The target is the bacterial RNA polymerase-binding transcription factor DksA.

Target sequence: MSIQEIQQSLMQREAQLKYELVHQLNQKGHVQSASQSHFNMSLTELIELMSQQNLTDTPLFGQLTRLDAALCQLELGLYGLCSDCESDIEPERLAADPTEQRCACCAEKHRNEHRQELRLSH

Starting nanobody (VHH), numbered sequentially along the chain: QVQLVESGGGLVQAGGSLRLSCAASGRTSGIRAIAWFRRAPGKEREFVAAISWATGRTYYTDSVKGRFTISRDHAKNTVSLQMNSLRPEDTAVYYCAAAAERAGSGGVEISWGQGTRVTVSA

Predicted starting complex, target first:
């Protein structure tokens, strides 16, 4: 994908996640209704808002933080590099999820390495 | 608009340490990331390290990994670069940069500081 196509894909994802955020906040009673002010907030402000509302355990929070990471990578010229090994992330993984942060190998390691913290502590 | 002011540069012997600071002011609510770049004499500006404003996720160029640490102080709206085990090759003017989301446009604006000089003597 071109840089412009990547930017458009990430912008679409941002809009989608903002709609979902407003829906979840309304269901939990944190915000009475969707408002223009929520759609005008920066991604940074939205992530901080969710932390203040104790919504960090939600899949939506994970999606927003991965979007933040993908946007940071794009701006730094690092888009498409694995966060762990810096190899290129497989094109099919990025096509399936433009916010993907790990190549297949490191994704497998990460799933196994929730026990890794015990090994590293010694 | 974000304004950035660097401090902490100076002269240090090889093997020594310096701590750079970058103070952000103005419209800081839209900042996505703060980064450090450097320009050695006769060379192009190069990326050194960055930190996500929202999540604290860090990024480093290979030559500084393990020696430099970037961090954010939420209370002071500052980003610090702790530089340990300095080498003569680290001699450069160090620039702080902020990537900030433009309201309503979805685009990004880059703001630069004036730079702070770091000299590492043999």
């Amino acid at each position: 994908m071109s840089i412009q196509e990547i930017q458009q894909s990430l912008m679409q994802r941002e809009a989608q996640l903002k709609y979902e955020l407003v829906h979840q906040l309304n269901q939990k009673g944190h915000v009475q209704s969707a408002s223009q002010s929520h759609f005008n907030m920066s991604l940074t402000e939205l992530i901080e808002l969710m932390s203040q509302q104790n919504l960090t355990d939600t899949p939506l929070f994970g999606q927003l933080t991965r979007l933040d990471a993908a946007l940071c990578q794009l701006e730094l010229g690092l888009y498409g590099l694995c966060s762990d090994c810096e190899s290129d992330i497989e094109p099919e993984r990025l096509a399936a999820d433009p916010t993907e942060q790990r190549c297949a190998c490191c994704a497998e390691k990460h799933r196994n390495e929730h026990r890794q913290e015990l090994r590293l502590s010694h | 608009q974000v304004q950035l002011v660097e401090s902490g540069g100076g002269l240090v012997q090889a093997g020594g340490s310096l701590r750079l600071s970058c103070a952000a002011s103005g419209r800081t609510s839209g900042i996505r990331a703060i980064a450090w770049f450097r320009r050695a004499p006769g060379k192009e500006r190069e990326f050194v390290a960055a930190i996500s404003w929202a999540t604290g996720r860090t990024y480093y160029t290979d030559s500084v990994k393990g020696r430099f640490t970037i961090s954010r102080d939420h209370a002071k709206n500052t980003v610090s670069l702790q530089m340990n085990s300095l080498r003569p090759e680290d001699t450069a003017v160090y620039y702080c940069a902020a990537a900030a989301e433009r309201a309503g446009s979805g685009g990004v604006e880059i703001s630069w500081g004036q730079g702070t000089r770091v000299t590492v003597s043999a």

Nothing here is measured in the lab: every structure and every effect is a computational prediction.

## Mutant 1: positions 32 and 57

The nanobody mutant p.Arg32Met + p.Arg57Trp is computed to be strongly unfavorable relative to the starting design. In the starting complex, Arg32 of CDR1 lies against target Leu71, Cys72 and Glu75 and forms a salt bridge with that glutamate. Arg57 of CDR2 makes a hydrogen bond to target Gln101.

With both arginines replaced, the nanobody has no reliable predicted placement on DksA. Methionine keeps a long, flexible side chain but cannot pair with a carboxylate, while tryptophan puts a broad, neutral ring where a charged tip used to be. Either change could be responsible, and this mutant does not separate them. The starting design remains the current lead.

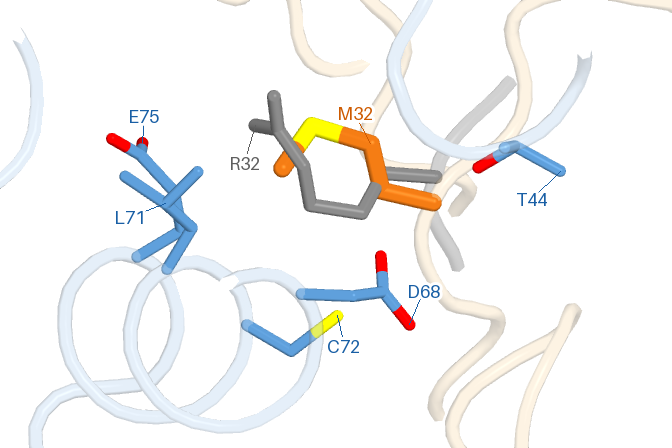
The site of p.Arg32Met, with the old side chain in gray, the new one in orange, and target Thr44, Asp68, Leu71, Cys72 and Glu75 in blue. The close-ups each come from a single predicted structure, whose polar contacts are dashed; the text goes by what most predictions agree on, which may be fewer bonds.

## Mutant 2: position 53

With p.Trp53Asn in CDR2, predicted binding is reduced. The tryptophan only grazes target Thr44 and Glu48, and the much smaller asparagine does the same, so the contacts do not explain the loss. The large ring may help shape the loop or shield the edge of the interface from water. The current lead keeps Trp53.

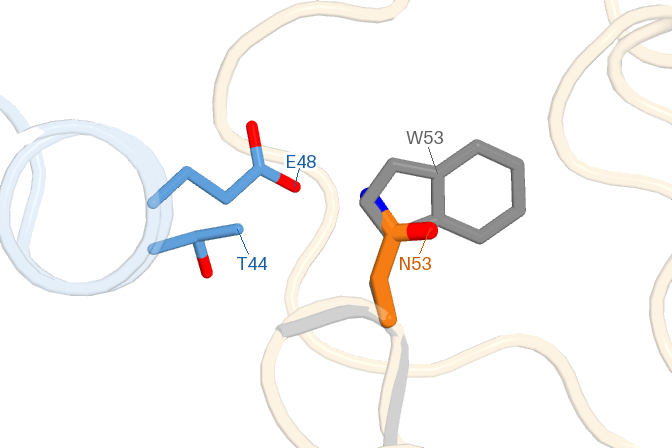
The p.Trp53Asn mutation beside target Thr44 and Glu48.

## Mutant 3: position 32

The mutation p.Arg32Asn is predicted to weaken binding greatly. Asparagine is short and neutral, so it cannot reproduce the salt bridge to target Glu75, and it probably lacks the reach to cover target Leu71 and Cys72. The modelled complex is too uncertain for any new contacts to be read.

Because nothing else changes, this result shows that replacing the CDR1 arginine can be enough for a large predicted loss. Charge and length are removed together, and both may matter. The mutation is dropped.

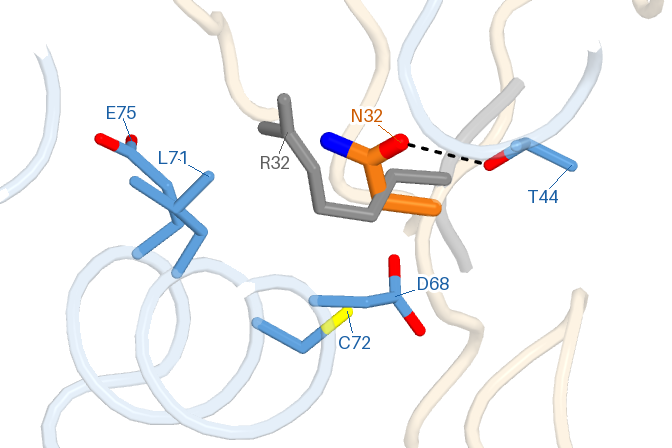
A view of p.Arg32Asn with target Thr44, Asp68, Leu71, Cys72 and Glu75.

## Mutant 4: positions 32 and 108

The pair p.Arg32Gln + p.Val108Tyr comes out behind the current lead in the prediction. In CDR1, Gln32 makes no persistent contact with DksA, giving up the arginine's packing and its salt bridge to target Glu75. In CDR3, Val108 also rests against that glutamate, whereas Tyr108 sits against target Ala69 and Cys72 and makes a backbone hydrogen bond to target Asp68.

These new contacts belong to a different binding orientation, so they cannot be read as additions to the original interface. Changing two residues that both meet target Glu75 plausibly frees the nanobody to settle in another way, although the share of each mutation is unknown. Neither is carried forward.

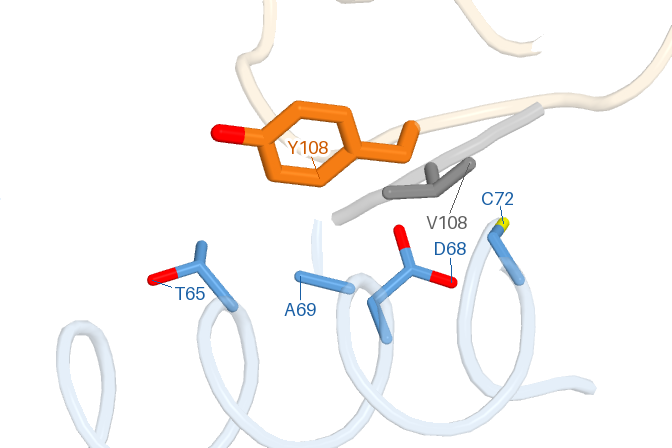
The p.Val108Tyr site with target Thr65, Asp68, Ala69 and Cys72, with the old binder superimposed on the new pose.

## Mutant 5: position 35

At the end of CDR1, p.Ala35Phe is predicted to be very harmful. Ala35 makes only glancing contact with target Leu76, and a larger hydrophobic side chain might seem a natural way to get closer to that leucine. With phenylalanine, however, no convincing complex emerges.

A likely reason is crowding. This position lies on the nanobody's sheet, where a rigid ring could push against neighboring binder residues or against the target. Ala35 stays in the current lead.

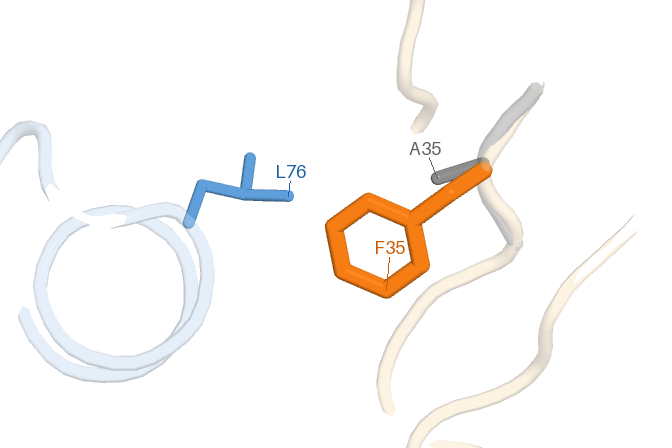
The p.Ala35Phe mutant overlaid on the earlier design's pose, next to target Leu76.

## Mutant 6: positions 30 and 57

Predicted binding is improved by p.Gly30Ser + p.Arg57Lys. In CDR1, Ser30 brushes target Ser42 just as the glycine does. In CDR2, Lys57 retains both the positive charge of the arginine and its hydrogen bond to target Gln101.

The contacts are essentially the same and leave the gain unexplained. Serine may restrain a loop that glycine leaves flexible, or lysine's smaller tip may fit its surroundings more easily, but neither mutation can be credited alone. Both are carried forward, and this mutant becomes the current lead.

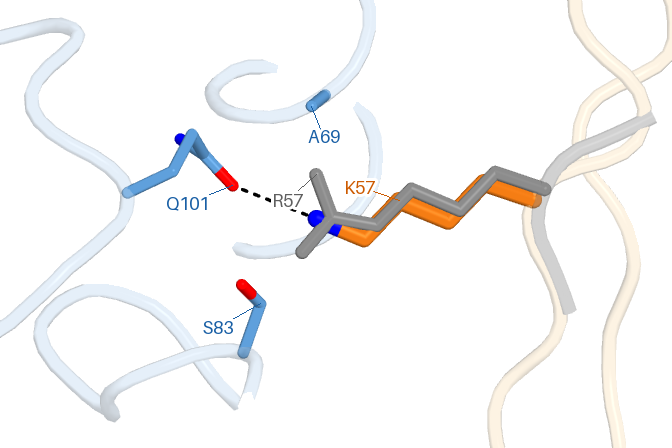
The p.Arg57Lys mutation with target Ala69, Ser83 and Gln101.

## Mutant 7: position 32

Made on the new current lead, p.Arg32Ala comes out far behind in the prediction. Arg32 in this background lies along target Leu71 and Cys72 and still pairs with target Glu75. The alanine mutant cannot be placed on DksA with any certainty.

A methyl group is unlikely to clash with anything, so the loss probably reflects what is taken away: an aliphatic stem to cover the helix surface and a charged tip to meet the glutamate. Arg32 is retained.

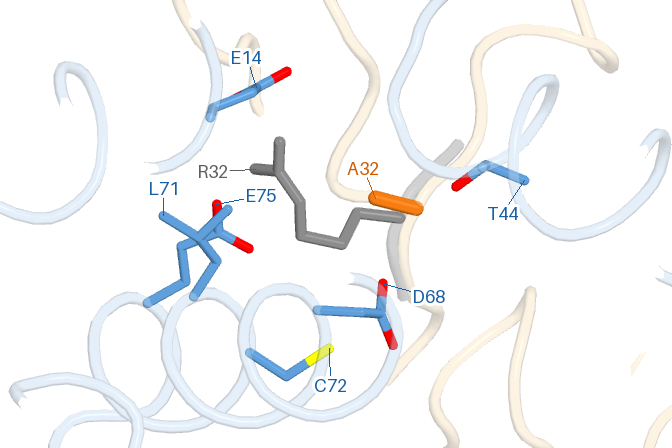
The p.Arg32Ala mutant laid onto the earlier design's pose, with target Glu14, Thr44, Asp68, Leu71, Cys72 and Glu75.

## Mutant 8: position 99

In CDR3, p.Ala99Tyr is computed to be highly unfavorable. Ala99 only just reaches target Glu75, and the tyrosine mutant gives no trustworthy bound structure, so there are no new contacts from which to read a cause.

Tyrosine adds both an aromatic ring and a polar hydroxyl. One possibility is that its tip lands where it lacks room or a hydrogen-bond partner, but this mutant alone cannot show which feature is at fault. The current lead is unchanged.

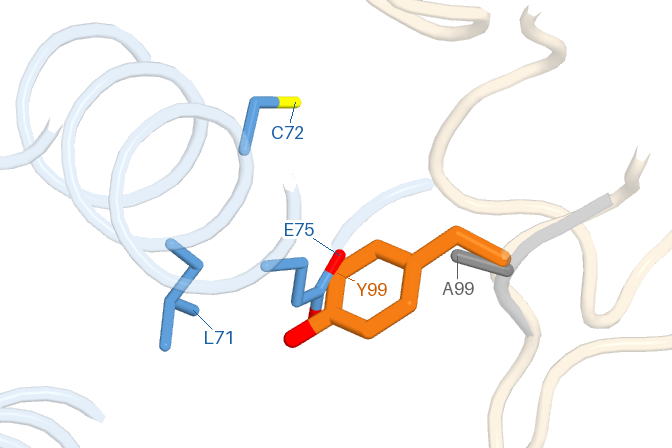
The p.Ala99Tyr mutant superimposed on the earlier design's pose, near target Leu71, Cys72 and Glu75.

## Mutant 9: position 57

With p.Lys57Gln, predicted binding is sharply reduced. The hydrogen bond from CDR2 Lys57 to target Gln101 disappears, and the new glutamine merely skims target Ala69, Ser83 and Gln101. Other contacts shift too. Binder Tyr59 leaves target Leu76 and picks up target Gln73, binder Phe47 reaches target Leu78, and binder Ala99 settles against target Glu75.

The added packing does not make up for the change. Arginine and lysine both reach target Gln101 from this position, which suggests that a long, positive side chain suits it, perhaps also because this face of DksA is acidic. Lys57 is kept.

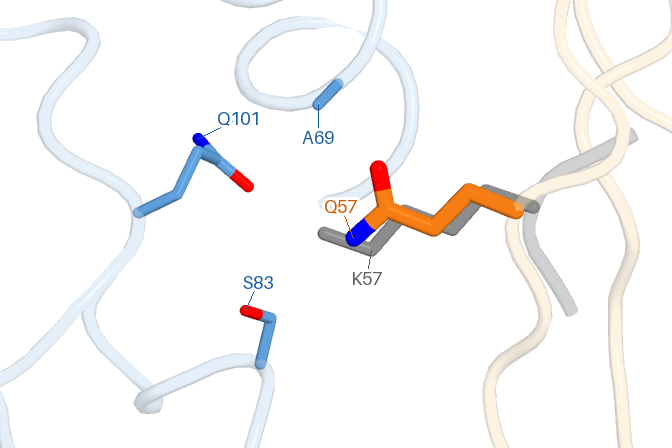
A close view of p.Lys57Gln and target Ala69, Ser83 and Gln101.

## Mutant 10: position 32

The CDR1 mutation p.Arg32Tyr is predicted to be severely harmful. Tyrosine is large enough in principle to replace some of the arginine's packing against target Leu71 and Cys72, and it can donate a hydrogen bond. It cannot form the salt bridge to target Glu75, however, and the prediction yields no well-defined complex.

Bulk alone therefore seems insufficient here, with charge and flexibility the likely missing features. The mutation is not adopted.

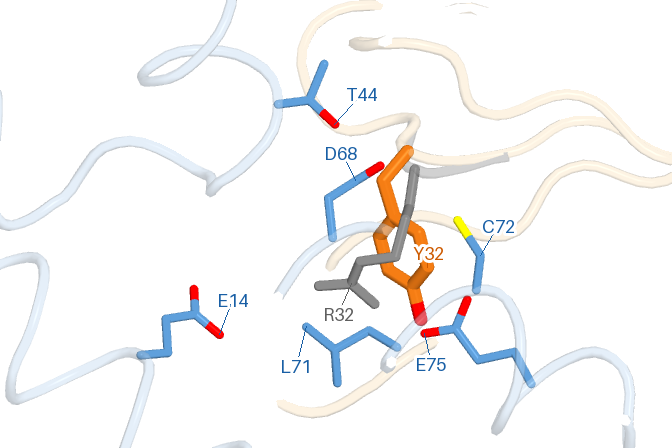
The p.Arg32Tyr mutant on the earlier design's pose, among target Glu14, Thr44, Asp68, Leu71, Cys72 and Glu75.

## Mutant 11: positions 57 and 107

Together, p.Lys57Glu + p.Gly107Arg are predicted to weaken binding by a wide margin. In the current lead, Lys57 donates a hydrogen bond to target Gln101, while Gly107 in CDR3 has no lasting contact with DksA. The double mutant has no dependable binding pose.

Glutamate reverses the charge at position 57, and a penalty for that would agree with the result for p.Lys57Gln. Replacing a loop glycine with arginine could also disturb CDR3, so the loss cannot be assigned to one site. Both mutations are discarded.

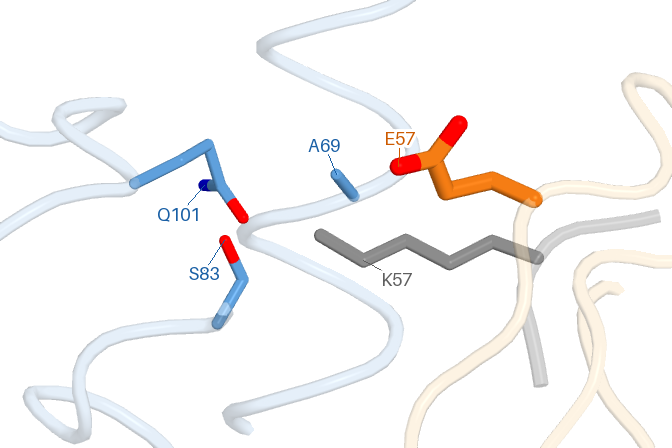
The site of p.Lys57Glu with target Ala69, Ser83 and Gln101.

## Mutant 12: position 99

The CDR3 mutation p.Ala99Phe is predicted to strengthen binding. Where alanine hardly meets target Glu75, the phenyl ring lies against both that residue and target Leu76. It plausibly fills spare space, covering the leucine and the nonpolar stem of the glutamate.

The comparison with p.Ala99Tyr is informative because both mutants share the same parent and differ only by a hydroxyl. An aromatic ring is accommodated, so tyrosine's extra length or polarity is the likely cause of its large predicted loss. Phe99 joins Ser30 and Lys57 in the current lead.

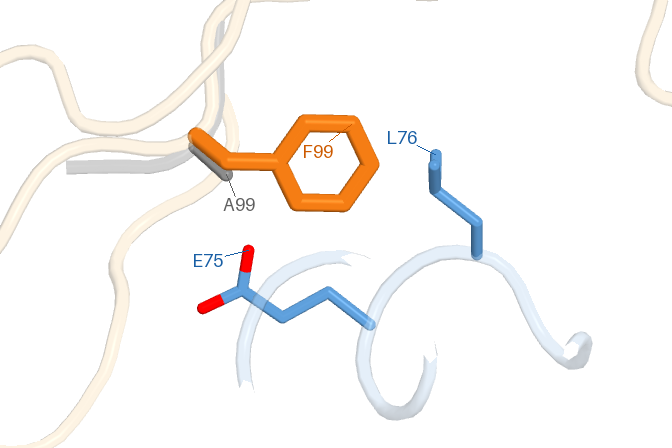
The p.Ala99Phe mutation beside target Glu75 and Leu76.

## Mutant 13: position 110

Further along CDR3, p.Ile110Glu comes out ahead in the prediction. Neither isoleucine nor glutamate makes a consistent contact with DksA, and the only change seen elsewhere is that binder Phe99 no longer rests on target Leu76.

The contacts do not account for the gain. A charged residue may suit a solvent-facing position better than a hydrophobic one, or it may alter how the loop sits, but both ideas are speculative. The mutant becomes the current lead.

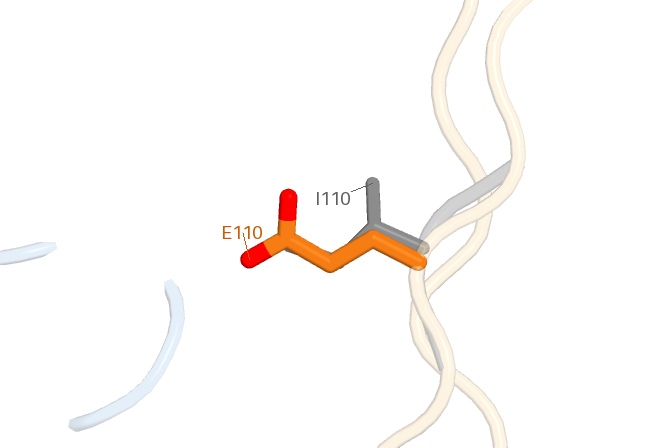
The p.Ile110Glu site, with no target residue near enough to be drawn.

## Mutant 14: position 32

In the background that now includes Phe99 and Glu110, p.Arg32Ala is again computed to be strongly unfavorable. The mutation removes the arginine's packing against target Leu71, Cys72 and Glu75, along with the salt bridge, and leaves no credible modelled complex.

The gains in CDR3 apparently cannot stand in for this CDR1 residue, even though binder Phe99 also touches target Glu75. The current lead keeps its arginine.

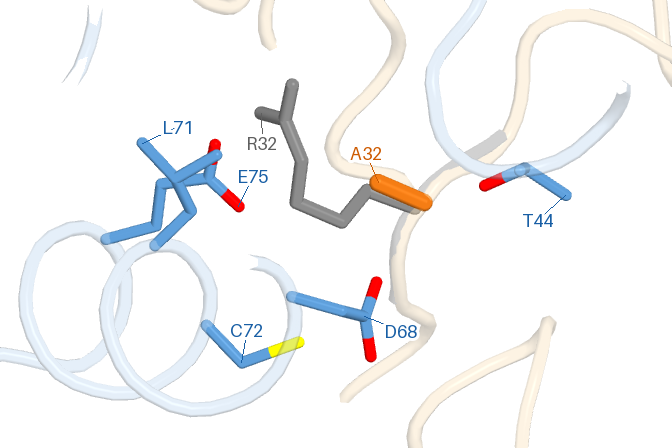
The p.Arg32Ala mutant overlaid on the earlier design's pose, with target Thr44, Asp68, Leu71, Cys72 and Glu75.

## Mutant 15: position 54

Predicted binding is greatly reduced by p.Ala54Gln in CDR2. Glutamine contacts target Thr44 and Ile47 just as alanine does, but its neighbors lose their hold. Binder Ser52 gives up its hydrogen bond to target Asp68, binder Thr55 comes off target Thr65, and binder Tyr59 comes off target Cys72. Binder Phe99 regains target Leu76, which does not compensate.

The longer side chain probably props CDR2 away from the surface, keeping its own contacts at the expense of those around it. Ala54 is retained.

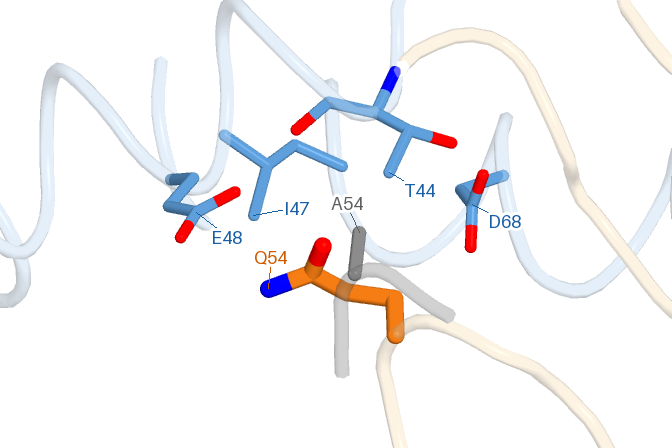
The p.Ala54Gln mutation with target Thr44, Ile47, Glu48 and Asp68.

## The final design and what DksA wants

The best design overall is mutant 13, which carries p.Gly30Ser + p.Arg57Lys + p.Ala99Phe + p.Ile110Glu. It comes out far ahead of the starting nanobody in the prediction, and its interface is modelled with confidence.

Final sequence: QVQLVESGGGLVQAGGSLRLSCAASGRTSSIRAIAWFRRAPGKEREFVAAISWATGKTYYTDSVKGRFTISRDHAKNTVSLQMNSLRPEDTAVYYCAAFAERAGSGGVEESWGQGTRVTVSA

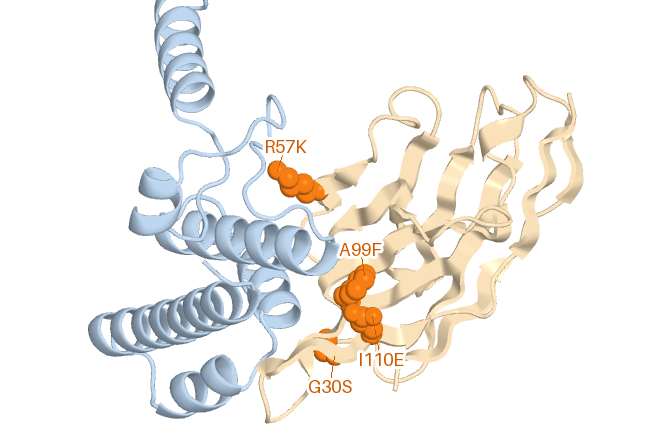
The whole final complex, with DksA in pale blue, the nanobody in pale orange, and the side chains that differ from the start as orange spheres.

The predictions favor a binder built around target Glu75 and the adjoining hydrophobic patch of Leu71, Cys72, Leu76 and Leu78. Binder Arg32 supplies both a salt bridge and packing, and every mutant that replaces it falls behind. Binder Phe99 and Val108 rest against the same glutamate, while binder Phe47, Ala50 and Tyr59 bring aromatic or small nonpolar side chains to the patch.

Around this center, the modelled interface uses hydrogen bonds from binder Ser29 to target Glu45, Ser52 to target Asp68, and Glu101 to the backbone of target Leu43. Binder Ile31 adds a backbone hydrogen bond to target Thr44, and binder Lys65 forms a salt bridge with target Glu86, though none of these positions is tested by mutation. Near target Thr44, the predictions prefer a large ring at binder position 53 and a small side chain at 54. They also favor a long, positive residue at 57, although its hydrogen bond to target Gln101 is not among the final design's clear contacts. Ser30, tested only alongside Lys57, and Glu110 belong to the favored combination without an evident contact role.

The changes to avoid, as far as the predictions go, are removing the positive charge at binder position 32 or 57, adding bulk at 35 or 54, shrinking Trp53 to asparagine, and placing tyrosine rather than phenylalanine at 99.